Interviewer: The surface in question is a helical patch near the C-terminal end of an RNA pyrophosphohydrolase from Pseudomonadota, modelled under a small two-helix binder. The target sequence is: MNDKSYRKNVGLIVLNQENQLLVCRRKGQQTWQFPQGGIDTGESPRAAAHRELFEEVGIKQKDVKIIQKSSHWYHYDLPTKYQKRSESMKQFKGQTQKWFLFKALAELEINLLNEIEQEFVDHKWVSFWYPLSHIVPFKKDVYAKVLNEFLPTYIAIAND
The 81-residue binder starts as: SDLEEALYEARELLAVFDQMESRLLRMLRRAEAAAAAGDGNGVRRVRRYEKQYRSLRRDKEEYEERLEQLEREAADDDDAD
What does that patch offer a binder?

Designer: Mostly grease with a polar rim. Target residues Trp129, Leu132, Leu151 and Ile155 give broad hydrophobic contact, while Ser133, Lys140, Asn148 and Asp160 offer hydrogen bonds or charge. Binder helix 1 lays Leu13, Val16, Phe17, Met20 and Leu24 across it, and helix 2 adds Arg48, Tyr49, Gln52, Leu56 and Asp59. All of this is computed, not measured: a structure prediction model supplies the poses, and its scoring of the interface decides how each change is judged.

Interviewer: Take the first mutant: Ser22 to Ala on helix 1, with Leu56 to Met and Asp59 to Glu on helix 2. What do the old residues do?

Designer: Ser22 has no steady contact. Leu56 packs against the target's Trp129. Asp59 also packs there, and hydrogen-bonds to Ser127 and to the backbone of Tyr130. The mutant comes out ahead in the prediction, so all three swaps enter the parent sequence. Met56 stays on Trp129, while Glu59 trades the old hydrogen bonds for one to Ser133 and now packs on Tyr130 too. The extra length of Glu probably helps it reach Ser133, though the gain can't be assigned to one swap.

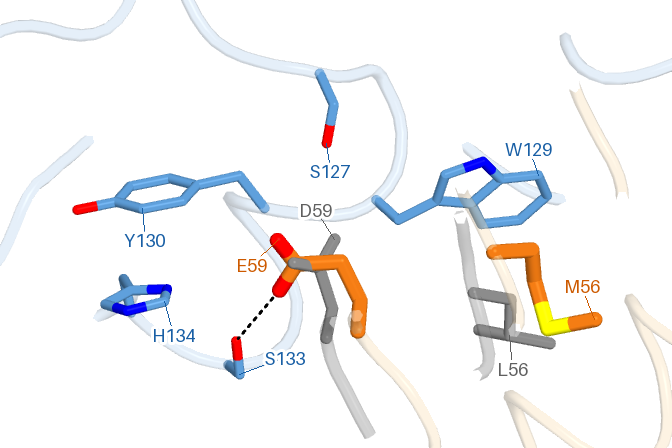
Asp59 to Glu and Leu56 to Met, with the old side chains in gray, the new ones in orange and target residues Ser127, Trp129, Tyr130, Ser133 and His134 in blue. These views use one predicted model apiece and draw its polar contacts as dashes; the text follows the consensus of the predictions, so the two can differ.

Interviewer: On that new parent sequence, Met27 to Ile is paired with Met56 to Ser. What is at stake?

Designer: Met27, near the end of helix 1, packs on the target's Pro152 and Ile155, and Met56 covers Trp129. Predicted binding is reduced, and the parent sequence stays. The model no longer settles on a dependable placement, so there are no new contacts to read. One plausible reason is that both swaps shorten side chains that lie directly on the target.

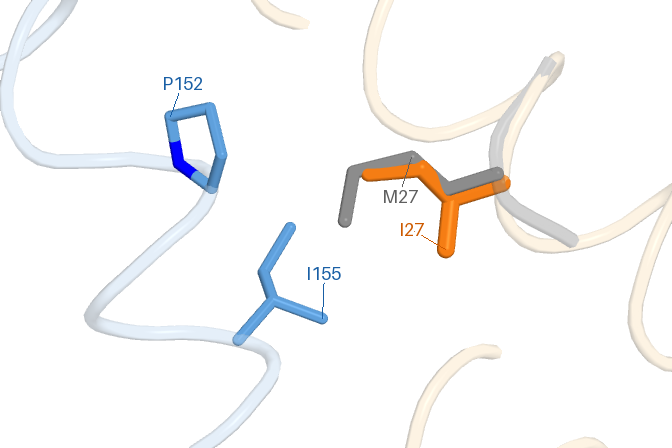
Met27 to Ile beside target residues Pro152 and Ile155.

Interviewer: Next, Glu9 to Gln and Leu24 to Trp, both on helix 1. What do those positions touch?

Designer: Glu9 lies against the target's Lys140, and Leu24 sits on Trp129 and Ile155. This mutant is predicted to be deleterious, so neither swap is kept. Again the predicted placement is too uncertain to give reliable contacts. Trp is much bulkier than Leu and may not fit the space at 24, but the loss of charge at 9 is tested at the same time.

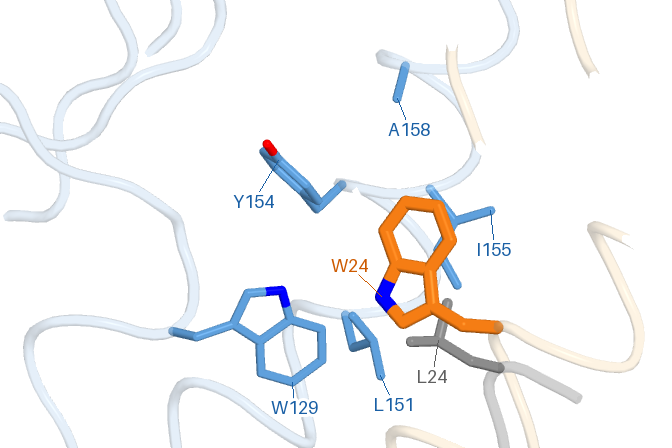
Leu24 to Trp near target residues Trp129, Leu151, Tyr154, Ile155 and Ala158.

Interviewer: What about Leu24 to Asn together with Arg48 to Val?

Designer: Leu24 still covers Trp129 and Ile155. Arg48, on helix 2, hydrogen-bonds to the backbone of the target's Ala158 and packs on Ala158 and Asn159. The mutant falls far behind in the prediction, and the parent sequence is unchanged. No trustworthy docking emerges. The likely problem is polarity in the wrong places: Asn brings a polar group to a greasy spot, and Val can't replace Arg's hydrogen bond. Their shares can't be separated.

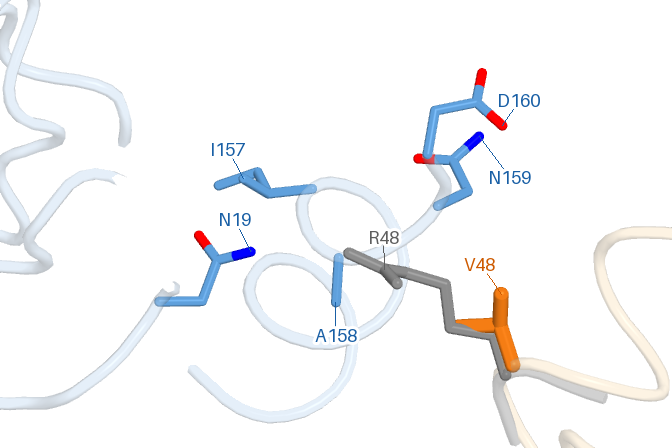
Arg48 to Val, laid onto the earlier pose, with target residues Asn19, Ile157, Ala158, Asn159 and Asp160.

Interviewer: Now two aromatic swaps on helix 1: Met20 to Phe and Met27 to Trp. What do the methionines hold?

Designer: Met20 is buried among the target's Trp129, Leu132, Leu147, Asn148 and Leu151; Met27 packs on Pro152 and Ile155. The pair is computed to be strongly favorable, and both swaps join the parent sequence. Phe20 keeps every one of those contacts and adds Ala144, while Trp27 adds Leu151. Gln52 also gains a hydrogen bond to Trp129. Larger aromatic faces probably cover more of this hydrophobic surface, although the two swaps aren't tested apart.

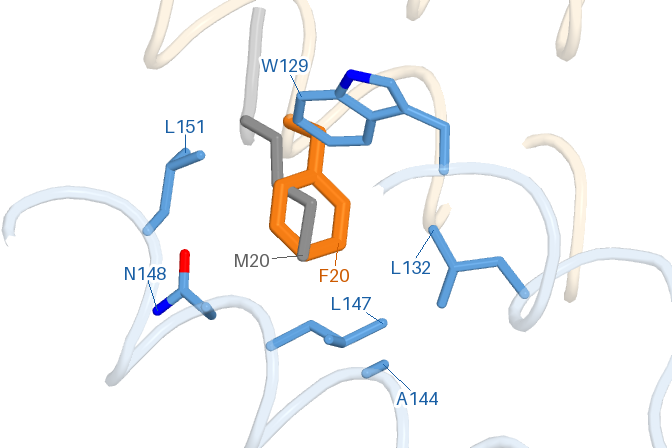
Met20 to Phe among target residues Trp129, Leu132, Ala144, Leu147, Asn148 and Leu151.

Interviewer: Four swaps go onto that parent: Phe20 to Val, Leu24 to Ile, Arg48 to Leu and Ser55 to Pro. What do they replace?

Designer: Phe20 has the broad contact just described, and Leu24 packs on Trp129. Arg48 forms a salt bridge with the target's Asp160 and packs on Ile155 and Asn159. Ser55 only grazes Ser127 and Trp129. The mutant is predicted to be highly deleterious, and none of it is carried forward. The model finds no reliable pose. Proline tends to disrupt a helix, which could be enough to disturb helix 2, but three contact residues change as well.

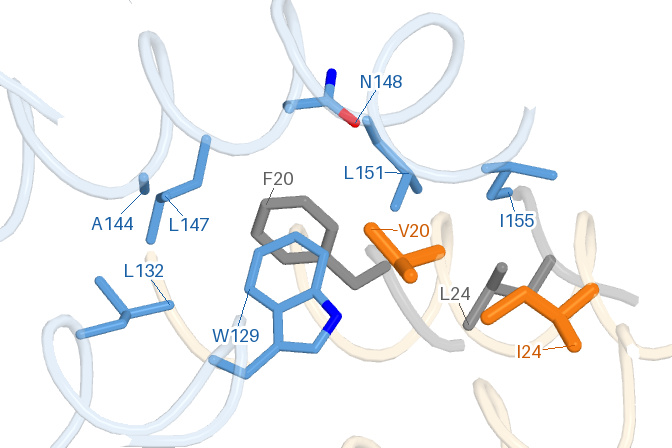
Phe20 to Val and Leu24 to Ile, with target residues Trp129, Leu132, Ala144, Leu147, Asn148, Leu151 and Ile155.

Interviewer: Arg57 to Ala and Glu68 to Ala remove two charges from helix 2. Does the target notice?

Designer: Neither original residue has a steady target contact. Predicted binding is essentially unchanged, and the parent sequence stays as it is. The alanines touch nothing either, which probably explains the flat result.

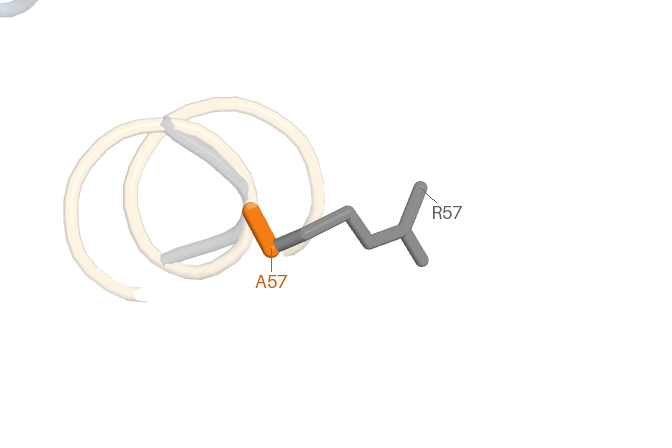
Arg57 to Ala, with no target residue close enough to be drawn.

Interviewer: Then Phe17 to Tyr with Trp27 to Ile, on helix 1?

Designer: Phe17 packs on the target's Leu132 and Ser133, and Trp27 covers Leu151, Pro152 and Ile155. The mutant comes out behind in the prediction, so the parent keeps both aromatics. Tyr17 actually holds its packing and adds hydrogen bonds to Ser133 and to the backbone of Trp129. Ile27, however, has no steady contact. Losing Trp's large surface is the likelier cause, though the pairing leaves some doubt.

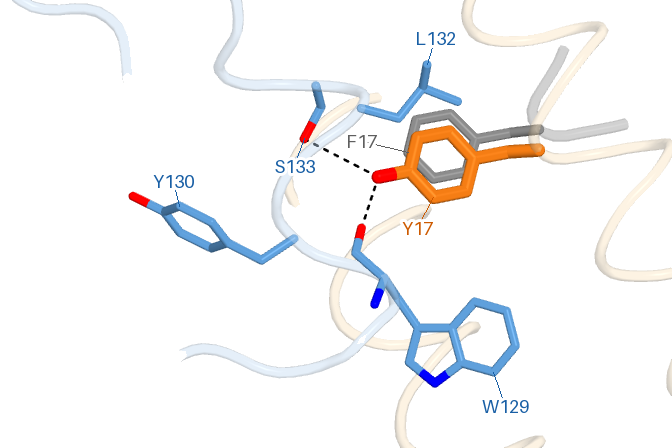
Phe17 to Tyr beside target residues Trp129, Tyr130, Leu132 and Ser133.

Interviewer: Another set of four: Phe20 to Val, Leu24 to Val, Gln52 to Phe and Tyr63 to Thr. What do the old residues contribute?

Designer: Phe20 and Leu24 share the greasy center around Trp129. On helix 2, Gln52 hydrogen-bonds to Trp129 and packs on Tyr154 and Ile155, while Tyr63 packs on Ser133. The swaps are computed to be very unfavorable together, and all are dropped. No dependable interface is modelled. Three of the four new side chains are smaller, so lost packing is a reasonable guess, with no way to rank the swaps.

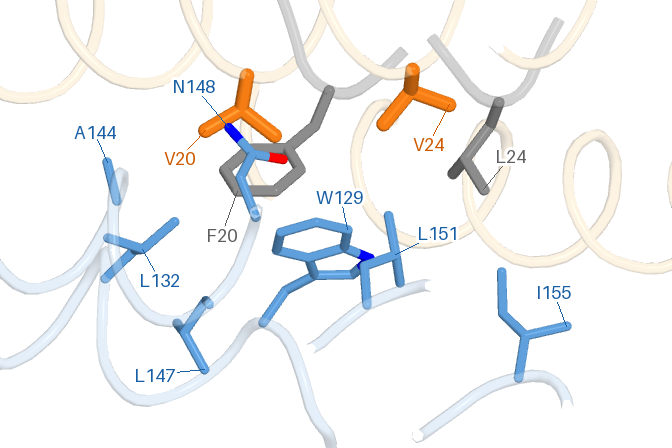
Phe20 to Val and Leu24 to Val, with target residues Trp129, Leu132, Ala144, Leu147, Asn148, Leu151 and Ile155.

Interviewer: How about Asn41 to Glu and Met56 to Leu, both on helix 2?

Designer: Asn41 has no steady contact; Met56 packs on Trp129. The mutant is predicted to be neutral, and the parent sequence stands. Leu56 keeps the Trp129 contact, and Glu41 still touches nothing. Leu and Met are both hydrophobic and similar in size, so either probably serves at 56.

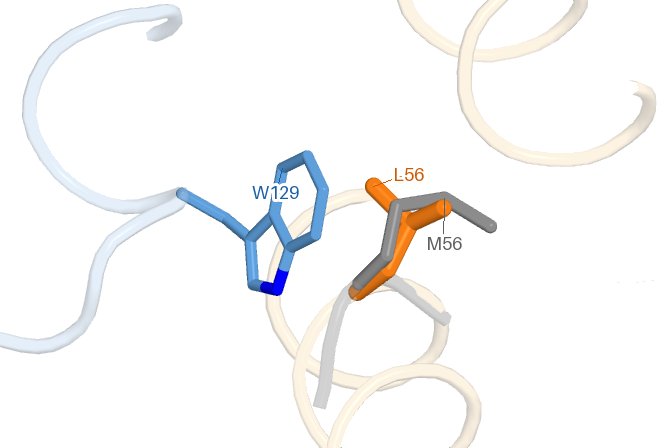
Met56 to Leu against target residue Trp129.

Interviewer: Leu24 to Phe now comes with Glu59 to Asp. What might change?

Designer: Leu24 packs on Trp129. Glu59 packs on Trp129 and Tyr130 and hydrogen-bonds to Ser133. Predicted binding is greatly reduced, so the parent retains Leu24 and Glu59. Phe24 gains contact with Leu151 and Ile155, yet Asp59 keeps only Trp129, and Gln52 loses its hydrogen bond to Trp129. Asp's shorter side chain likely costs the Ser133 contact, but that alone may not explain so large a drop.

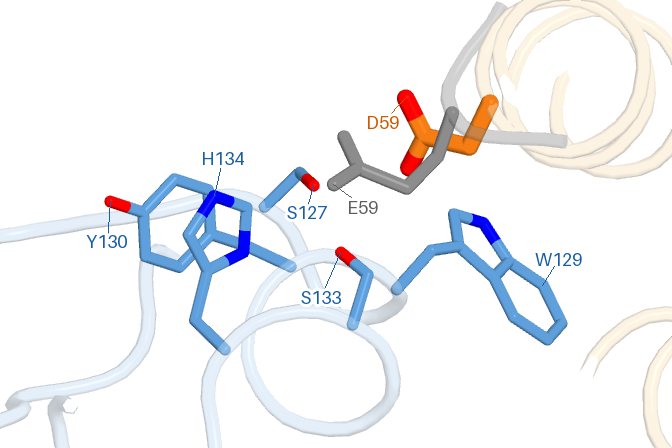
Glu59 to Asp near target residues Ser127, Trp129, Tyr130, Ser133 and His134.

Interviewer: Three swaps next: Glu9 to Ser, Arg30 to Gly and Asp77 to Glu. Do any sit at the interface?

Designer: Only Glu9, which packs on the target's Pro137. The others have no steady contact. The outcome is about level with the parent sequence, which is kept. Ser9 hydrogen-bonds to Lys140 instead, and positions 30 and 77 remain clear of the target. A small polar residue seems an adequate substitute at this rim.

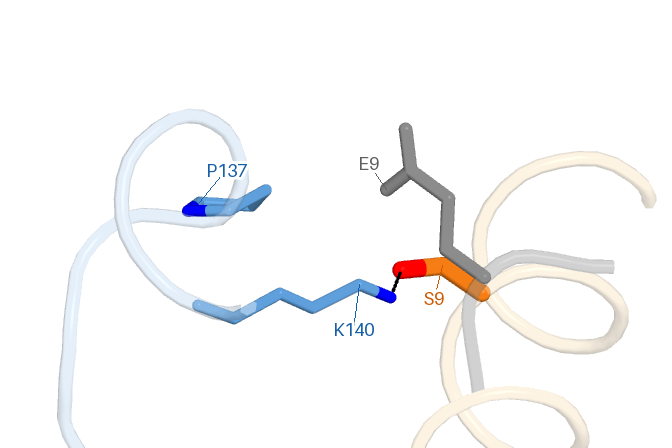
Glu9 to Ser beside target residues Pro137 and Lys140.

Interviewer: What of Glu9 to Pro, Phe20 to Tyr and Arg23 to Ile, all on helix 1?

Designer: Glu9 touches Pro137, Phe20 fills the hydrophobic center, and Arg23 hydrogen-bonds to both the side chain and the backbone of the target's Asn148. This mutant is predicted to be strongly deleterious, and the parent sequence doesn't change. The pose can't be trusted, so contacts don't identify a culprit. Ile can't make Arg's side-chain hydrogen bonds, which is one likely cost among three simultaneous swaps.

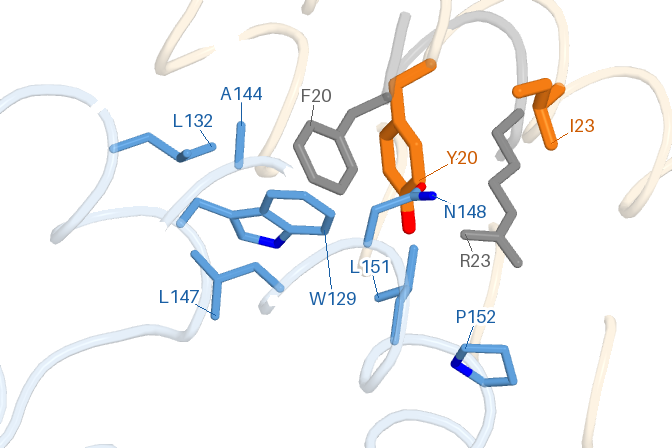
Phe20 to Tyr and Arg23 to Ile, laid onto the earlier pose, with target residues Trp129, Leu132, Ala144, Leu147, Asn148, Leu151 and Pro152.

Interviewer: Leu13 to Ser and Val16 to Ile alter helix 1, while Met56 to Gln alters helix 2. What do they start from?

Designer: Leu13 packs on the target's Leu132, Ser133 and Lys140, Val16 on Ala144, and Met56 on Trp129. Predicted binding holds steady, and the parent sequence remains. Ser13 hydrogen-bonds to Lys140, Ile16 touches Leu132 as well as Ala144, and Gln56 still packs on Trp129. The new contacts may offset the packing lost at 13.

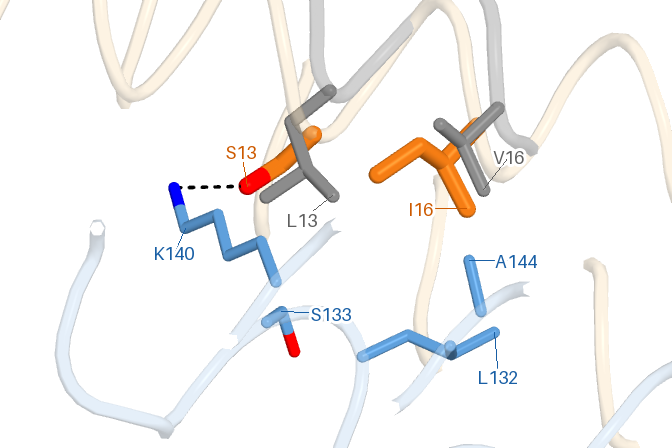
Leu13 to Ser and Val16 to Ile, with target residues Leu132, Ser133, Lys140 and Ala144.

Interviewer: Glu9 to Ser returns, now with Asp2 to Glu, Tyr63 to Ser and Glu64 to Ile. What is being replaced?

Designer: Glu9 packs on Pro137 and Tyr63 on Ser133; Asp2 and Glu64 have no steady contact. The mutant is predicted to be beneficial, and all four swaps enter the parent sequence. Ser9 hydrogen-bonds to Lys140 through both its side chain and its backbone. Ser63 is left with only marginal contact, and Phe17 loses Ser133. The contacts don't clearly account for the gain, and no single swap can claim it.

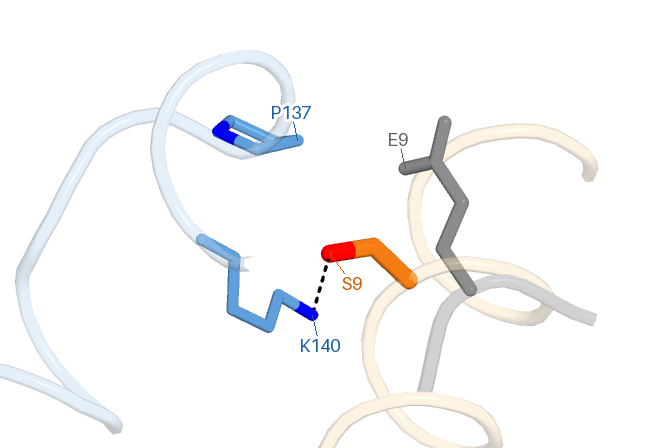
Glu9 to Ser beside target residues Pro137 and Lys140.

Interviewer: On this parent, Tyr49 to Leu is joined by Ser63 to Thr. What do those residues do on helix 2?

Designer: Tyr49 packs on the target's Ile155, and Ser63 is barely in reach of Ser133. The mutant lands far behind in the prediction, so Tyr49 and Ser63 stay. Leu49 gains packing on Trp129 and Tyr154, plus a hydrogen bond from its backbone to Trp129, but the whole binder shifts. Leu13 loses Lys140, Val16 loses Ala144 and Phe20 loses Leu151. Replacing a large aromatic with a smaller residue may permit that shift, at helix 1's expense.

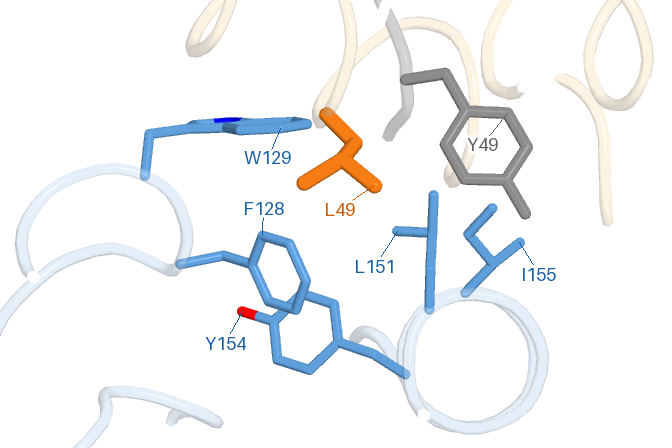
Tyr49 to Leu, with the old binder laid onto the new pose and target residues Phe128, Trp129, Leu151, Tyr154 and Ile155.

Interviewer: Which sequence is the overall best?

Designer: The parent sequence that already holds Glu2, Ser9, Phe20, Ala22, Trp27, Met56, Glu59, Ser63 and Ile64. It is predicted to be far better than the start, with a confidently modelled interface, but whether it really binds is unknown. The final sequence is: SELEEALYSARELLAVFDQFEARLLRWLRRAEAAAAAGDGNGVRRVRRYEKQYRSMRREKEESIERLEQLEREAADDDDAD

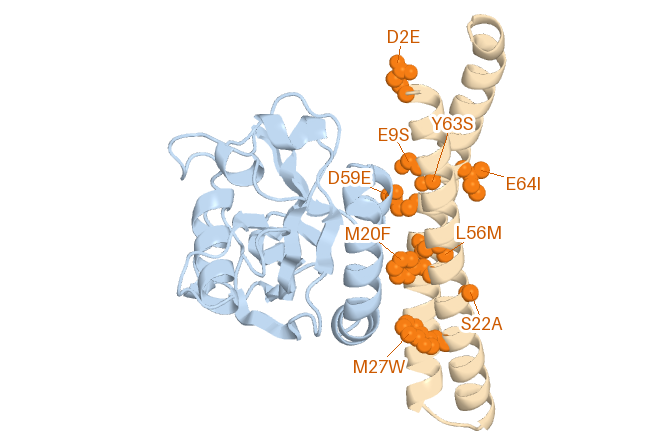
The whole final complex, with the target in pale blue, the binder in pale orange and the side chains that differ from the start as orange spheres.

Interviewer: So what does this target want from a binder?

Designer: The predictions favor a large hydrophobic core on helix 1. They favor Phe at 20 and Trp at 27, spread over Trp129, Leu132, Leu151, Pro152 and Ile155. Leu suits 24: Asn, Ile, Val, Phe and Trp all appear there in losing mutants, though always with other swaps. Position 56 needs reach over Trp129; Met, Leu and Gln all appear acceptable, while Ser is doubtful.

Around that core, the predictions favor keeping Arg23 for Asn148, Arg48 for the polar edge near Asp160, Glu59 for Ser133 and Tyr49 against Ile155. Ser at 9 can engage Lys140, and positions 13 and 16 seem tolerant of modest change. Positions that never touch the target, such as 41, 57 and 68, have little predicted influence.

What to avoid is shrinking the central side chains, putting Asn at 24, or placing proline within the helices. These cautions come from combined swaps, so they are leanings, not proofs. Extra contacts alone are no guarantee either: Phe24 and Leu49 both gain some in mutants that fall far behind.